The target was a TIGR02453 family protein from Aliiroseovarius.

Target sequence: MTWFSDETLSFLRDLSDNNSRDWFQVNKPRYEAHVKDATAHFTNALNQRLAATYATDVKSRIFRMHRDLRFSKDKTPYNTHIHIGIADAQTGASWMVGLQTDHLVVGYGIFAFEHEALDHWRETVAGPQGEILLELNAHAVSAGLRISDPELKRIPLAWDADHPSGELLRRKGIVWWNDHVPQNEIMGPDAPDIIASELKPMEPLRGWMKLALGAPV

Starting binder sequence: SFLSWMLSWFGLDVDDDDDDDDFGDSSKSSALIYAIRRIMQRMMTGNDDDDDREELRELLAMLEEAER

Folding the sequences together gives this model.
Amino acid sequence: MTWFSDETLSFLRDLSDNNSRDWFQVNKPRYEAHVKDATAHFTNALNQRLAATYATDVKSRIFRMHRDLRFSKDKTPYNTHIHIGIADAQTGASWMVGLQTDHLVVGYGIFAFEHEALDHWRETVAGPQGEILLELNAHAVSAGLRISDPELKRIPLAWDADHPSGELLRRKGIVWWNDHVPQNEIMGPDAPDIIASELKPMEPLRGWMKLALGAPV
Amino acid sequence: SFLSWMLSWFGLDVDDDDDDDDFGDSSKSSALIYAIRRIMQRMMTGNDDDDDREELRELLAMLEEAER
């Protein structure tokens, strides 16, 4: 059994070339079979693997194709990608899968620390756990992961400008991405297992989040 | 840019002609980006509501205006 197929990519490419409500309505059966249903089945299978592997509860969100056009020069009504988020109950972070017409990306992290979580993040990384995360990140980057950019250009004034954890203190969220996952890996019958394996390099980072930060309330 | 990429996950888009994240000198832009990221985190974990989605649209409008 396959989850996504060449028909999935064909639909996304055709939608990119014909991005209109009329075209989408004519092609809606293709969308439902090869995008909507395929994504739901793949996500359910991936949820089961992640929940089992990490002994955690998960909650998934499959992001809708409709675009919010209020603030975009590009007025095409539909996204030409498939984005999946899978929240990890033990850490407050999420696994992410993004299928584009021409590439596949997976990720793990926290988009933003809110209020008390931000204070906790800063206190944590300013102490011994920050040194540990810096080392884990160095390994992650050497393995081909890309870390999100810091939000702040400068270290917050509560800490010295040369604090050893400065690059962590400049962050109000932290996400790692793997941009090098071959797209064909999501197309075969083993795709949920293969994608779960492609998320494995983020496991040490997840472990750090679980032990050093804990679950948000 | 990373911001534009993140927003695409939620079916949102901003003009990424200013995509190099050159907001470091403006505390207003930095505050707007952080507010946007907090709502995105709630959306990712399923803890968002309709007020969050409307606030996100307002924040994106404010960010677009600040970039001009």
């Amino acid at each position: 059994m396959t989850w996504f197929s060449d028909e999935t990519l064909s639909f996304l490419r055709d939608l990119s070339d014909n991005n209109s409500r009329d075209w989408f309505q004519v092609n809606k059966p293709r969308y439902e079979a090869h995008v909507k249903d395929a994504t739901a089945h793949f996500t359910n299978a991936l949820n089961q693997r992640l929940a089992a592997t990490y002994a955690t509860d998960v909650k998934s969100r499959i992001f809708r194709m409709h675009r919010d056009l209020r603030f975009s020069k590009d007025k095409t009504p539909y996204n030409t990608h498939i984005h999946i988020g899978i929240a990890d109950a033990q850490t407050g972070a999420s696994w992410m899968v993004g299928l584009q017409t021409d590439h596949l990306v997976v990720g793990y992290g926290i988009f933003a620390f809110e209020h008390e979580a931000l204070d906790h993040w800063r206190e944590t990384v300013a102490g011994p756990q920050g040194e540990i995360l810096l080392e884990l990140n160095a390994h992650a980057v050497s393995a081909g992961l890309r870390i999100s950019d810091p939000e702040l250009k400068r270290i917050p004034l509560a800490w010295d400008a040369d604090h050893p954890s400065g690059e962590l203190l400049r962050r109000k969220g932290i996400v790692w991405w793997n941009d090098h996952v071959p797209q064909n890996e999501i197309m075969g019958p083993d795709a949920p297992d293969i994608i779960a394996s492609e998320l494995k390099p983020m496991e040490p980072l997840r472990g750090w989040m679980k032990l050093a930060l804990g679950a948000p309330v | 840019s990373f911001l534009s990429w993140m927003l695409s996950w939620f079916g949102l888009d901003v003009d990424d002609d200013d995509d190099d994240d050159d907001f470091g000198d403006s505390s207003k832009s930095s505050a707007l980006i952080y507010a946007i990221r907090r709502i995105m985190q709630r959306m990712m974990t399923g803890n968002d509501d309709d007020d969050d989605r409307e606030e996100l649209r307002e924040l994106l409008a404010m960010l677009e205006e600040a970039e001009r």

All structures and binding effects here were computed, and none was measured.

The first trial combined p.Ser8Thr, p.Tyr34Leu and p.Ala61Leu. Binder Ser8 had a backbone hydrogen bond with target His81, and Ala61 touched target Phe71. Tyr34 lay against target Leu118 and Lys172 and hydrogen-bonded to the Phe113 backbone. Predicted binding trailed that of the starting design. No reliable complex emerged, though losing tyrosine's hydroxyl was one plausible cause.

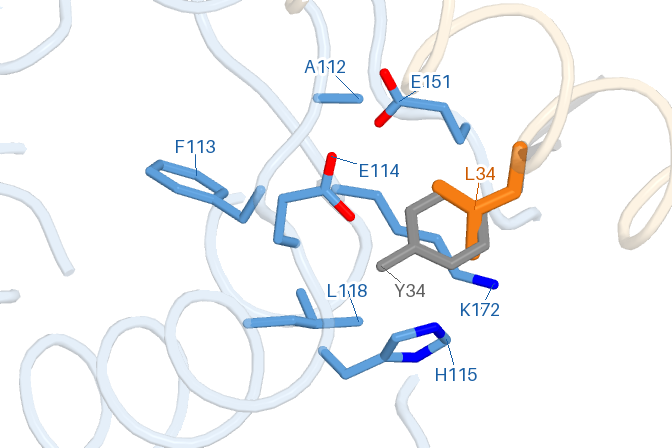
The p.Tyr34Leu swap near Phe113, Leu118 and Lys172, with the old side chain gray, the new one orange and target residues blue. In every panel, a dashed line is a polar contact in that particular model; the discussion ignores those that don't recur across predictions.

Next came p.Phe2Met, p.Arg42Tyr and p.Ala61Gly. Binder Phe2 rested on target Ser148 and Trp177, Arg42 paired with target Glu114, and Ala61 met target Phe71. Together the swaps probably impaired binding severely. The binder could not be placed with confidence. Removing a salt bridge and putting flexible glycine in a helix may both have hurt.

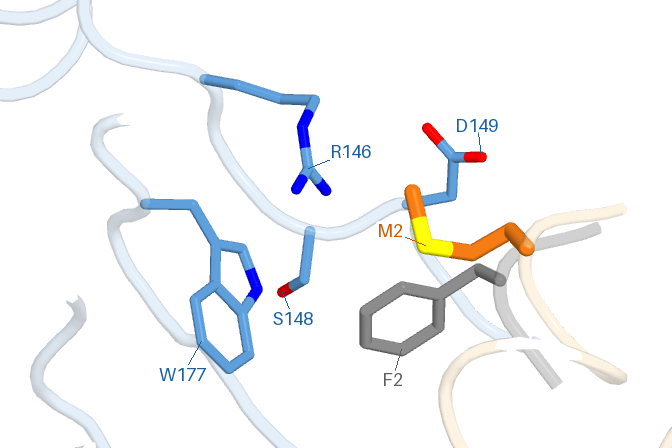
The p.Phe2Met swap near target Ser148 and Trp177.

The lone swap p.Leu12Met changed a loop residue that only grazed target Asp68. Predicted binding was preserved. Methionine made fuller contact with Asp68, apparently to little benefit, so the starting design remained the running best.

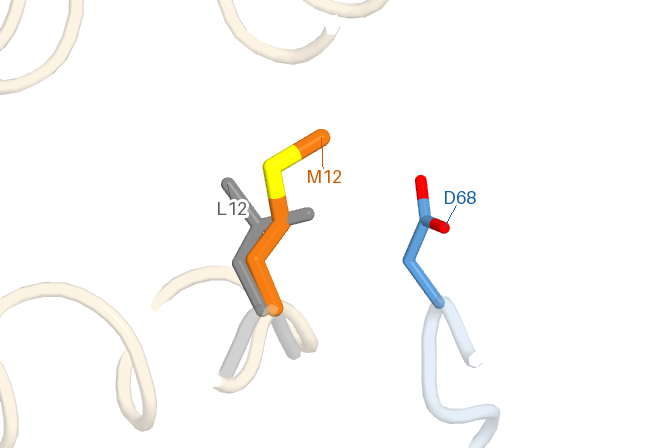
The p.Leu12Met swap beside target Asp68.

Another trial joined p.Met6Tyr, p.Gln41Asn and p.Glu64Gln. Binder Met6 sat on target Phe111, and Glu64 brushed target Phe71. Gln41 touched target Ile110 and hydrogen-bonded to the Gly92 and Phe111 backbones. Predicted affinity was gained, making this the running best. Tyr6 and Asn41 both lay against Phe111, with Asn41 keeping that backbone bond, and Gln64 settled onto Phe71. Better coverage of these aromatic rings may have helped, but no swap could be credited individually.

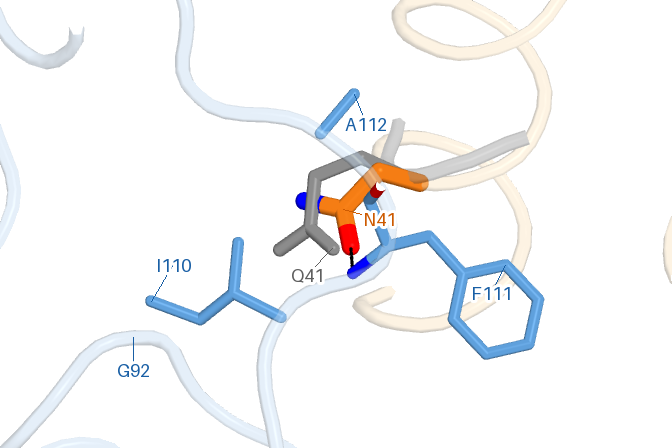
The p.Gln41Asn swap near target Gly92, Ile110 and Phe111.

On that background, p.Arg37Ser replaced an arginine that hydrogen-bonded to the target's Phe111 backbone and lay against Glu151, forming a salt bridge. With this swap, predicted binding went down. Serine only skimmed Phe111 and Ala112, and was probably too short to reach Glu151.

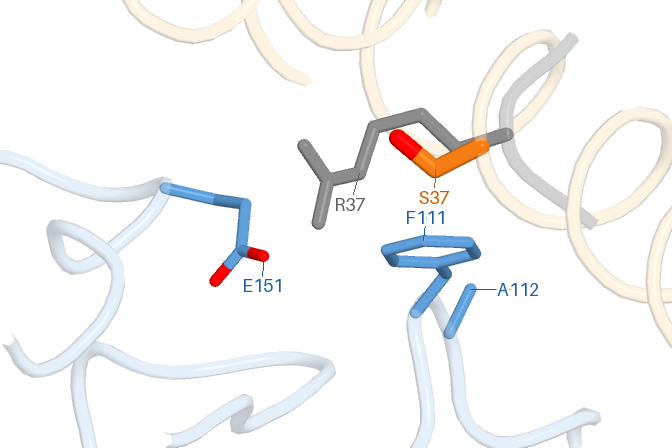
The p.Arg37Ser swap near target Phe111, Ala112 and Glu151.

Then came p.Tyr34Arg, p.Thr45Ala and p.Gly46Met. Binder Tyr34 held its Phe113 bond amid target His115, Leu118 and Lys172. Thr45 touched target Ala87, and Gly46 had a backbone hydrogen bond with target Lys59. Predicted binding fell far behind that of the running best. No dependable structure resulted. Arginine may have been repelled by Lys172, or the loop may have needed glycine's flexibility.

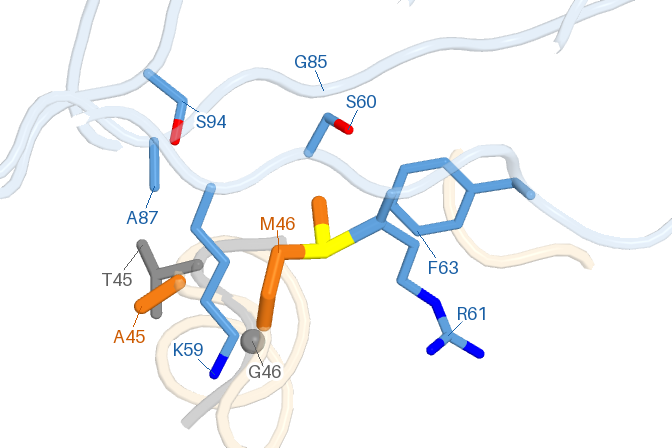
The p.Gly46Met and p.Thr45Ala swaps near target Lys59 and Ala87.

The swaps p.Gly11Thr, p.Phe23Leu and p.Asn41His went in together. Binder Gly11 bonded backbone to backbone with target Asp68, Phe23 had no lasting partner, and Asn41 held the target's Phe111 backbone. The set probably impaired binding greatly. The binder's position was left uncertain, perhaps because larger side chains disturbed those close backbone approaches.

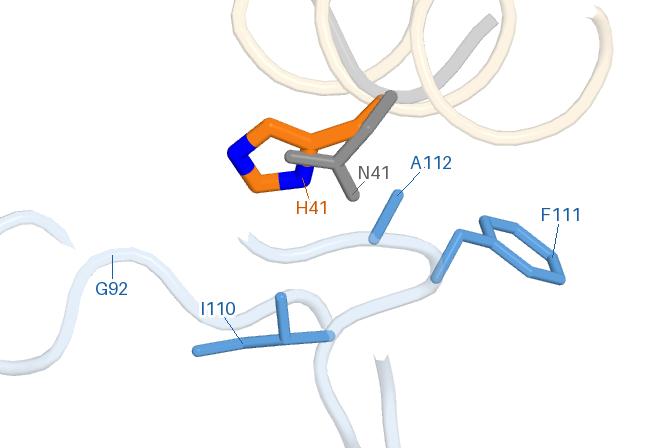
The p.Asn41His swap near target Ile110 and Phe111.

The next trial made p.Phe23Tyr, p.Tyr34His and p.Ala61Met. Binder Phe23 lacked a regular contact, Ala61 now just brushed target Phe71, and Tyr34 sat between target Phe113, His115, Leu118 and Lys172. Predicted binding was badly impaired, with no trustworthy complex to inspect. Histidine, although aromatic, may have lacked tyrosine's reach.

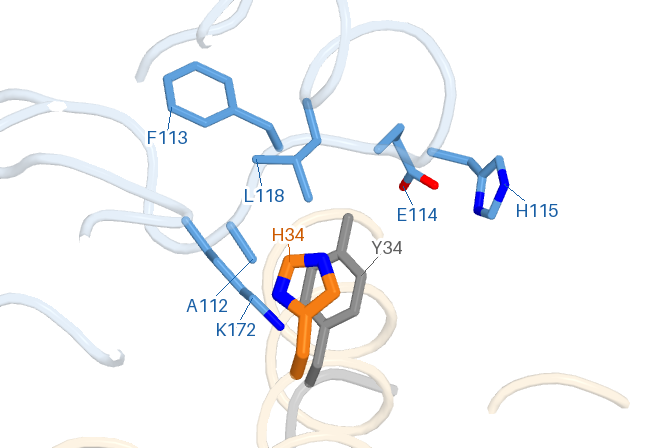
The p.Tyr34His swap near target Phe113, His115, Leu118 and Lys172.

The single swap p.Arg37Leu again removed the arginine bound to target Glu151 and the Phe111 backbone. Predicted affinity rose, and this became the running best. Leucine lay against Glu151, while binder Phe2, Trp5 and Trp9 picked up target Glu151, Val105 and Val97, respectively. Taken with the serine result, this suggested that filling the space mattered more than pairing charges. Leucine also suits a helix well.

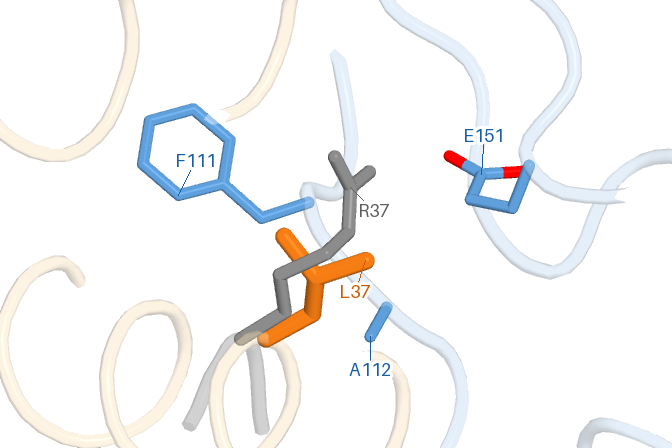
The p.Arg37Leu swap near target Phe111 and Glu151.

After that came p.Trp5Arg, p.Leu37Ala and p.Arg57Phe. Binder Trp5 covered target Val105 and Trp177, Leu37 touched target Glu151, and Arg57 lay on target Phe71 and the like-charged Arg70. Predicted binding dropped. Arg5 gave up its hydrophobic partners and approached target Arg146, Ala37 hardly reached the target, and Phe57 spread over target Asp68, Arg70 and Phe71. Lost packing at positions 5 and 37 seemed the likeliest explanation.

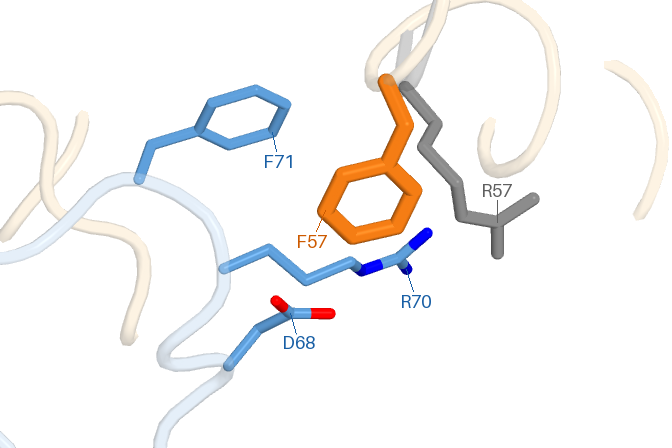
The p.Arg57Phe swap near target Asp68, Arg70 and Phe71.

A further trial combined p.Asp13Glu, p.Asp15His and p.Arg38Lys. Binder Asp13 hydrogen-bonded to target Ser72, and Asp15 to the target's Phe71 and Lys73 backbones. Arg38 had a salt bridge to target Glu114 and a hydrogen bond to His115. Predicted binding trailed that of the running best. Glu13 added a salt bridge to target Arg67, but His15 lost the Lys73 bond and Lys38 merely touched Glu114. Those losses may have outweighed the gain.

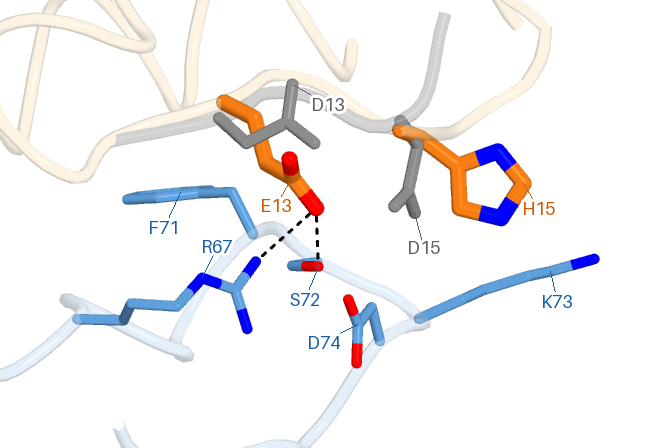
The p.Asp13Glu and p.Asp15His swaps near target Arg67, Phe71, Ser72 and Lys73.

Next were p.Arg38Ser, p.Arg42Lys and p.Leu60Phe. Both binder arginines paired with target Glu114, and Leu60 rested on target Phe71. These swaps probably impaired binding heavily. The model found no convincing placement, possibly because both partners of Glu114 changed at once.

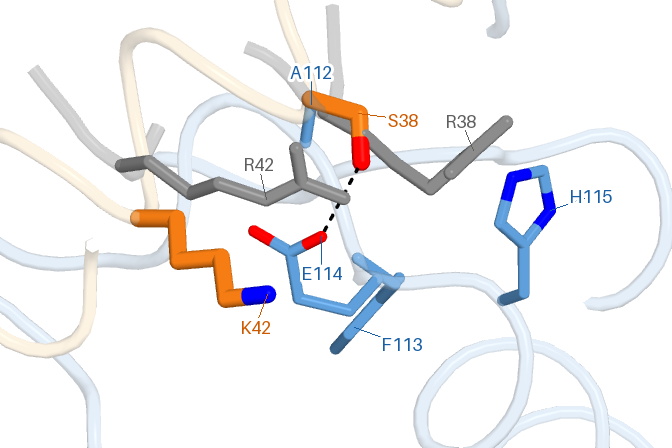
The p.Arg38Ser and p.Arg42Lys swaps near target Glu114 and His115.

The following trial used p.Ser8Met, p.Asp15Ile and p.Arg38Tyr. Binder Ser8 grazed target His81 and His83, Asp15 followed the target's Phe71 to Lys73 loop, and Arg38 engaged target Glu114 and His115. Predicted binding was sharply impaired. Without a reliable structure the cause stayed open, though tyrosine could not have replaced the arginine's charge.

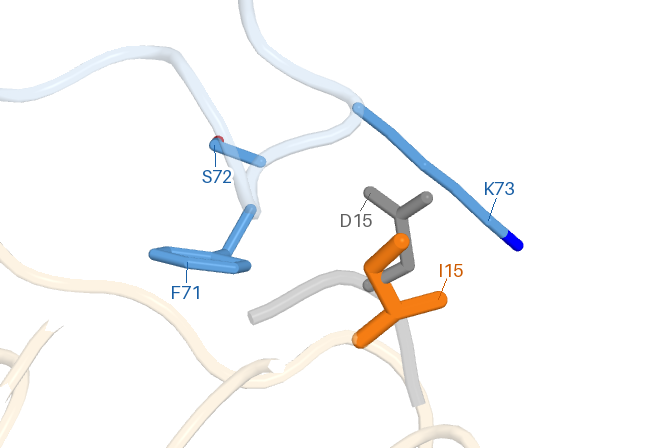
The p.Asp15Ile swap near target Phe71, Ser72 and Lys73.

Then p.Leu12Ile, p.Val14Phe and p.Arg57Phe were combined. Binder Leu12 touched target Asp68, Val14 touched target Phe71, and Arg57 lay against target Arg70 and Phe71. Predicted affinity was gained, and all three swaps entered the running best. Ile12 eased away from Asp68, both new phenylalanines met Phe71, and Phe57 also covered Asp68 and Arg70. Binder Arg53 formed a salt bridge with Asp68, although it also neared Arg70. Aromatic packing around Phe71 plausibly helped, but neither phenylalanine was tested alone.

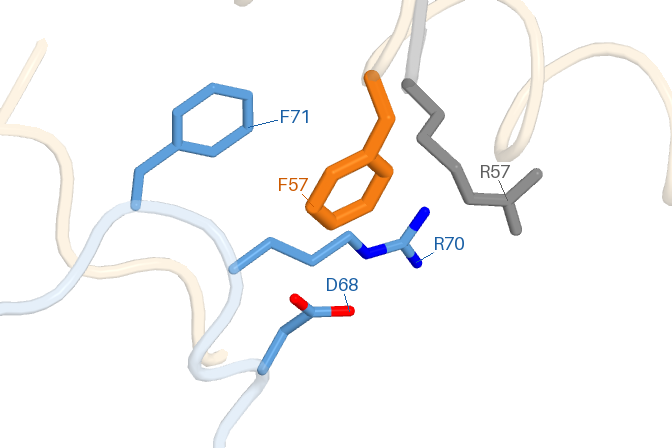
The p.Arg57Phe swap beside target Asp68, Arg70 and Phe71.

From there came p.Phe2Tyr, p.Arg38Met and p.Leu60Lys. Binder Phe2 touched target Asp149 and Glu151, Arg38 engaged target Glu114 and His115, and Leu60 sat on target Phe71. Predicted binding went down steeply. Tyr2 kept only Asp149, and Met38 kept its neighbors without the salt bridge. Lys60 still touched Phe71, but binder Phe14 no longer did. Removing one useful charge and adding another at a hydrophobic patch may both have been costly.

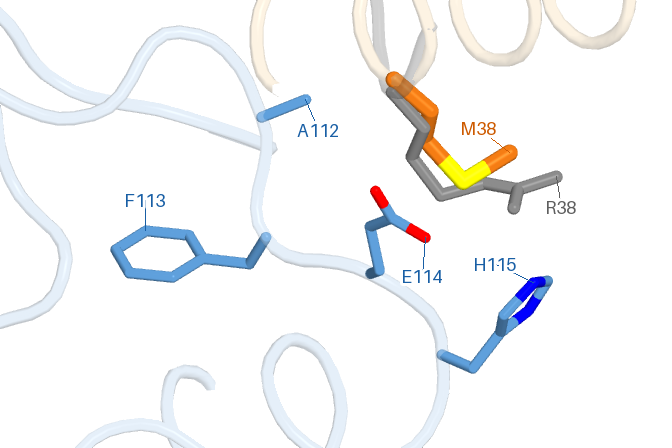
The p.Arg38Met swap near target Glu114 and His115.

The swaps p.Asp15Glu, p.Phe23Ile and p.Gly24Thr all fell in the binder's long loop. Asp15 by now had no persistent contact, while Phe23 and Gly24 skimmed the target around Leu152 and Arg154. Predicted binding resembled that of the running best, which was kept. Glu15 stayed unengaged, Ile23 touched target Leu152 and bonded backbone to backbone with Lys153, and Thr24 met Arg154. These added contacts apparently counted for little.

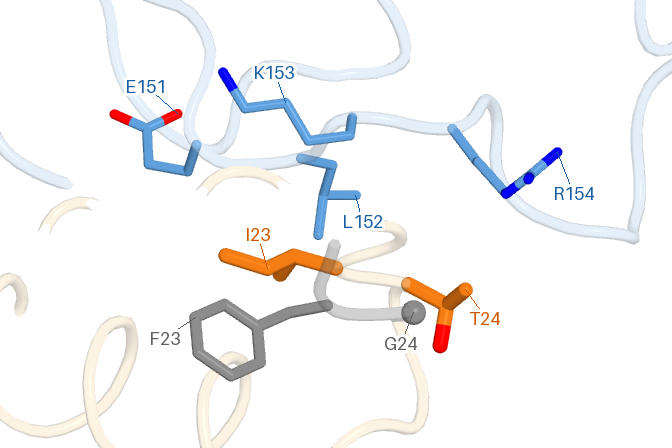
The p.Phe23Ile and p.Gly24Thr swaps near target Leu152, Lys153 and Arg154.

Another trial made p.Phe2Val, p.Asp22Tyr and p.Tyr34Thr. Binder Phe2 touched target Asp149 and Glu151, and Asp22 paired with target Arg154. Tyr34 lay against target Leu118 and Lys172 and hydrogen-bonded to the backbone from Phe113 to His115. The combination probably impaired binding. Val2 kept only Asp149, Tyr22 lost the salt bridge, and Thr34 retained only Lys172. Binder Arg38 also lost its salt bridge to target Glu114. Emptying the tyrosine's site may have been the main cost.

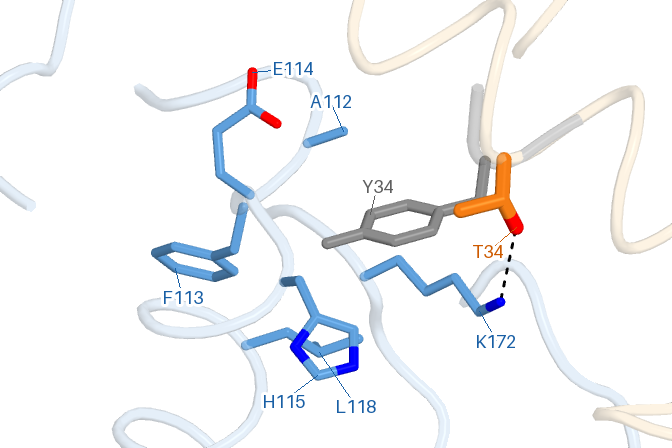
The p.Tyr34Thr swap near target Phe113, His115, Leu118 and Lys172.

On its own, p.Phe2Glu replaced the ring touching target Asp149 and Glu151. Predicted binding was preserved, and the running best stood. Glutamate touched target Ser148 and formed a salt bridge with Arg146, but sat near the like-charged Asp149. These effects may have cancelled, and the position evidently did not require a ring.

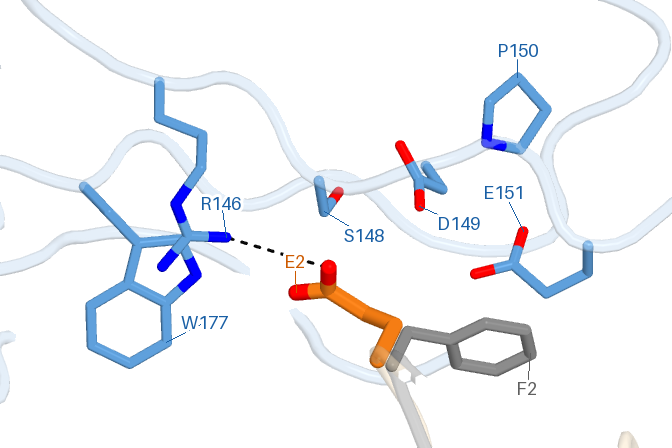
The p.Phe2Glu swap near target Arg146, Ser148 and Asp149.

The best design overall carried p.Met6Tyr, p.Leu12Ile, p.Val14Phe, p.Arg37Leu, p.Gln41Asn, p.Arg57Phe and p.Glu64Gln. Its predicted binding far surpassed that of the starting design, and its interface was modelled with confidence.

Final binder sequence: SFLSWYLSWFGIDFDDDDDDDDFGDSSKSSALIYAILRIMNRMMTGNDDDDDREELFELLAMLQEAER

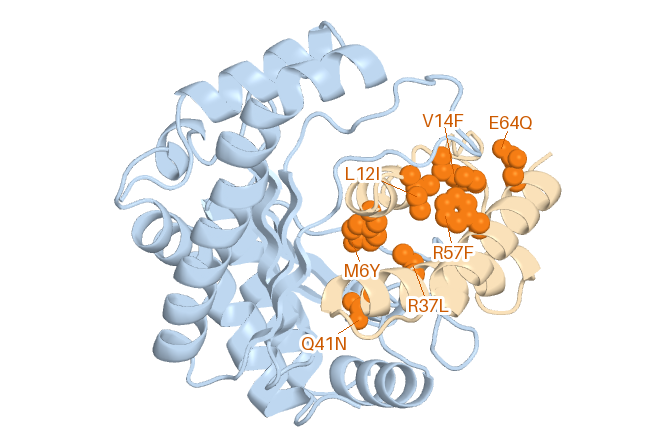
The final complex, with the target pale blue, the binder pale orange and side chains that differ from the start as orange spheres.

For this target, the predictions favored large hydrophobic side chains over its exposed nonpolar patches. Binder Trp5 and Trp9 covered the target's sheet around Met96, Val105 and Trp177, though Trp9 was never varied. Binder Tyr6, Phe10, Met40 and Met44 surrounded target Phe111, with Asn41 bonding to its backbone. Binder Phe14, Phe57, Leu60 and a neutral Gln64 gathered around target Phe71. At binder position 37, leucine against target Glu151 was preferred to arginine or serine.

The predictions also favored keeping binder Tyr34 against the target's Phe113 to His115 backbone, and Arg38 and Arg42 beside target Glu114. Every trial that replaced one of these fared worse, although always alongside other swaps. Acidic binder residues at 13, 22, 25 and 48 complemented target arginines and lysine, while positions 2 and 12 tolerated some change. The results argued against small residues at 37 and, less directly, against positive charges at 5 or 60 and side chains added at Gly11 or Gly46.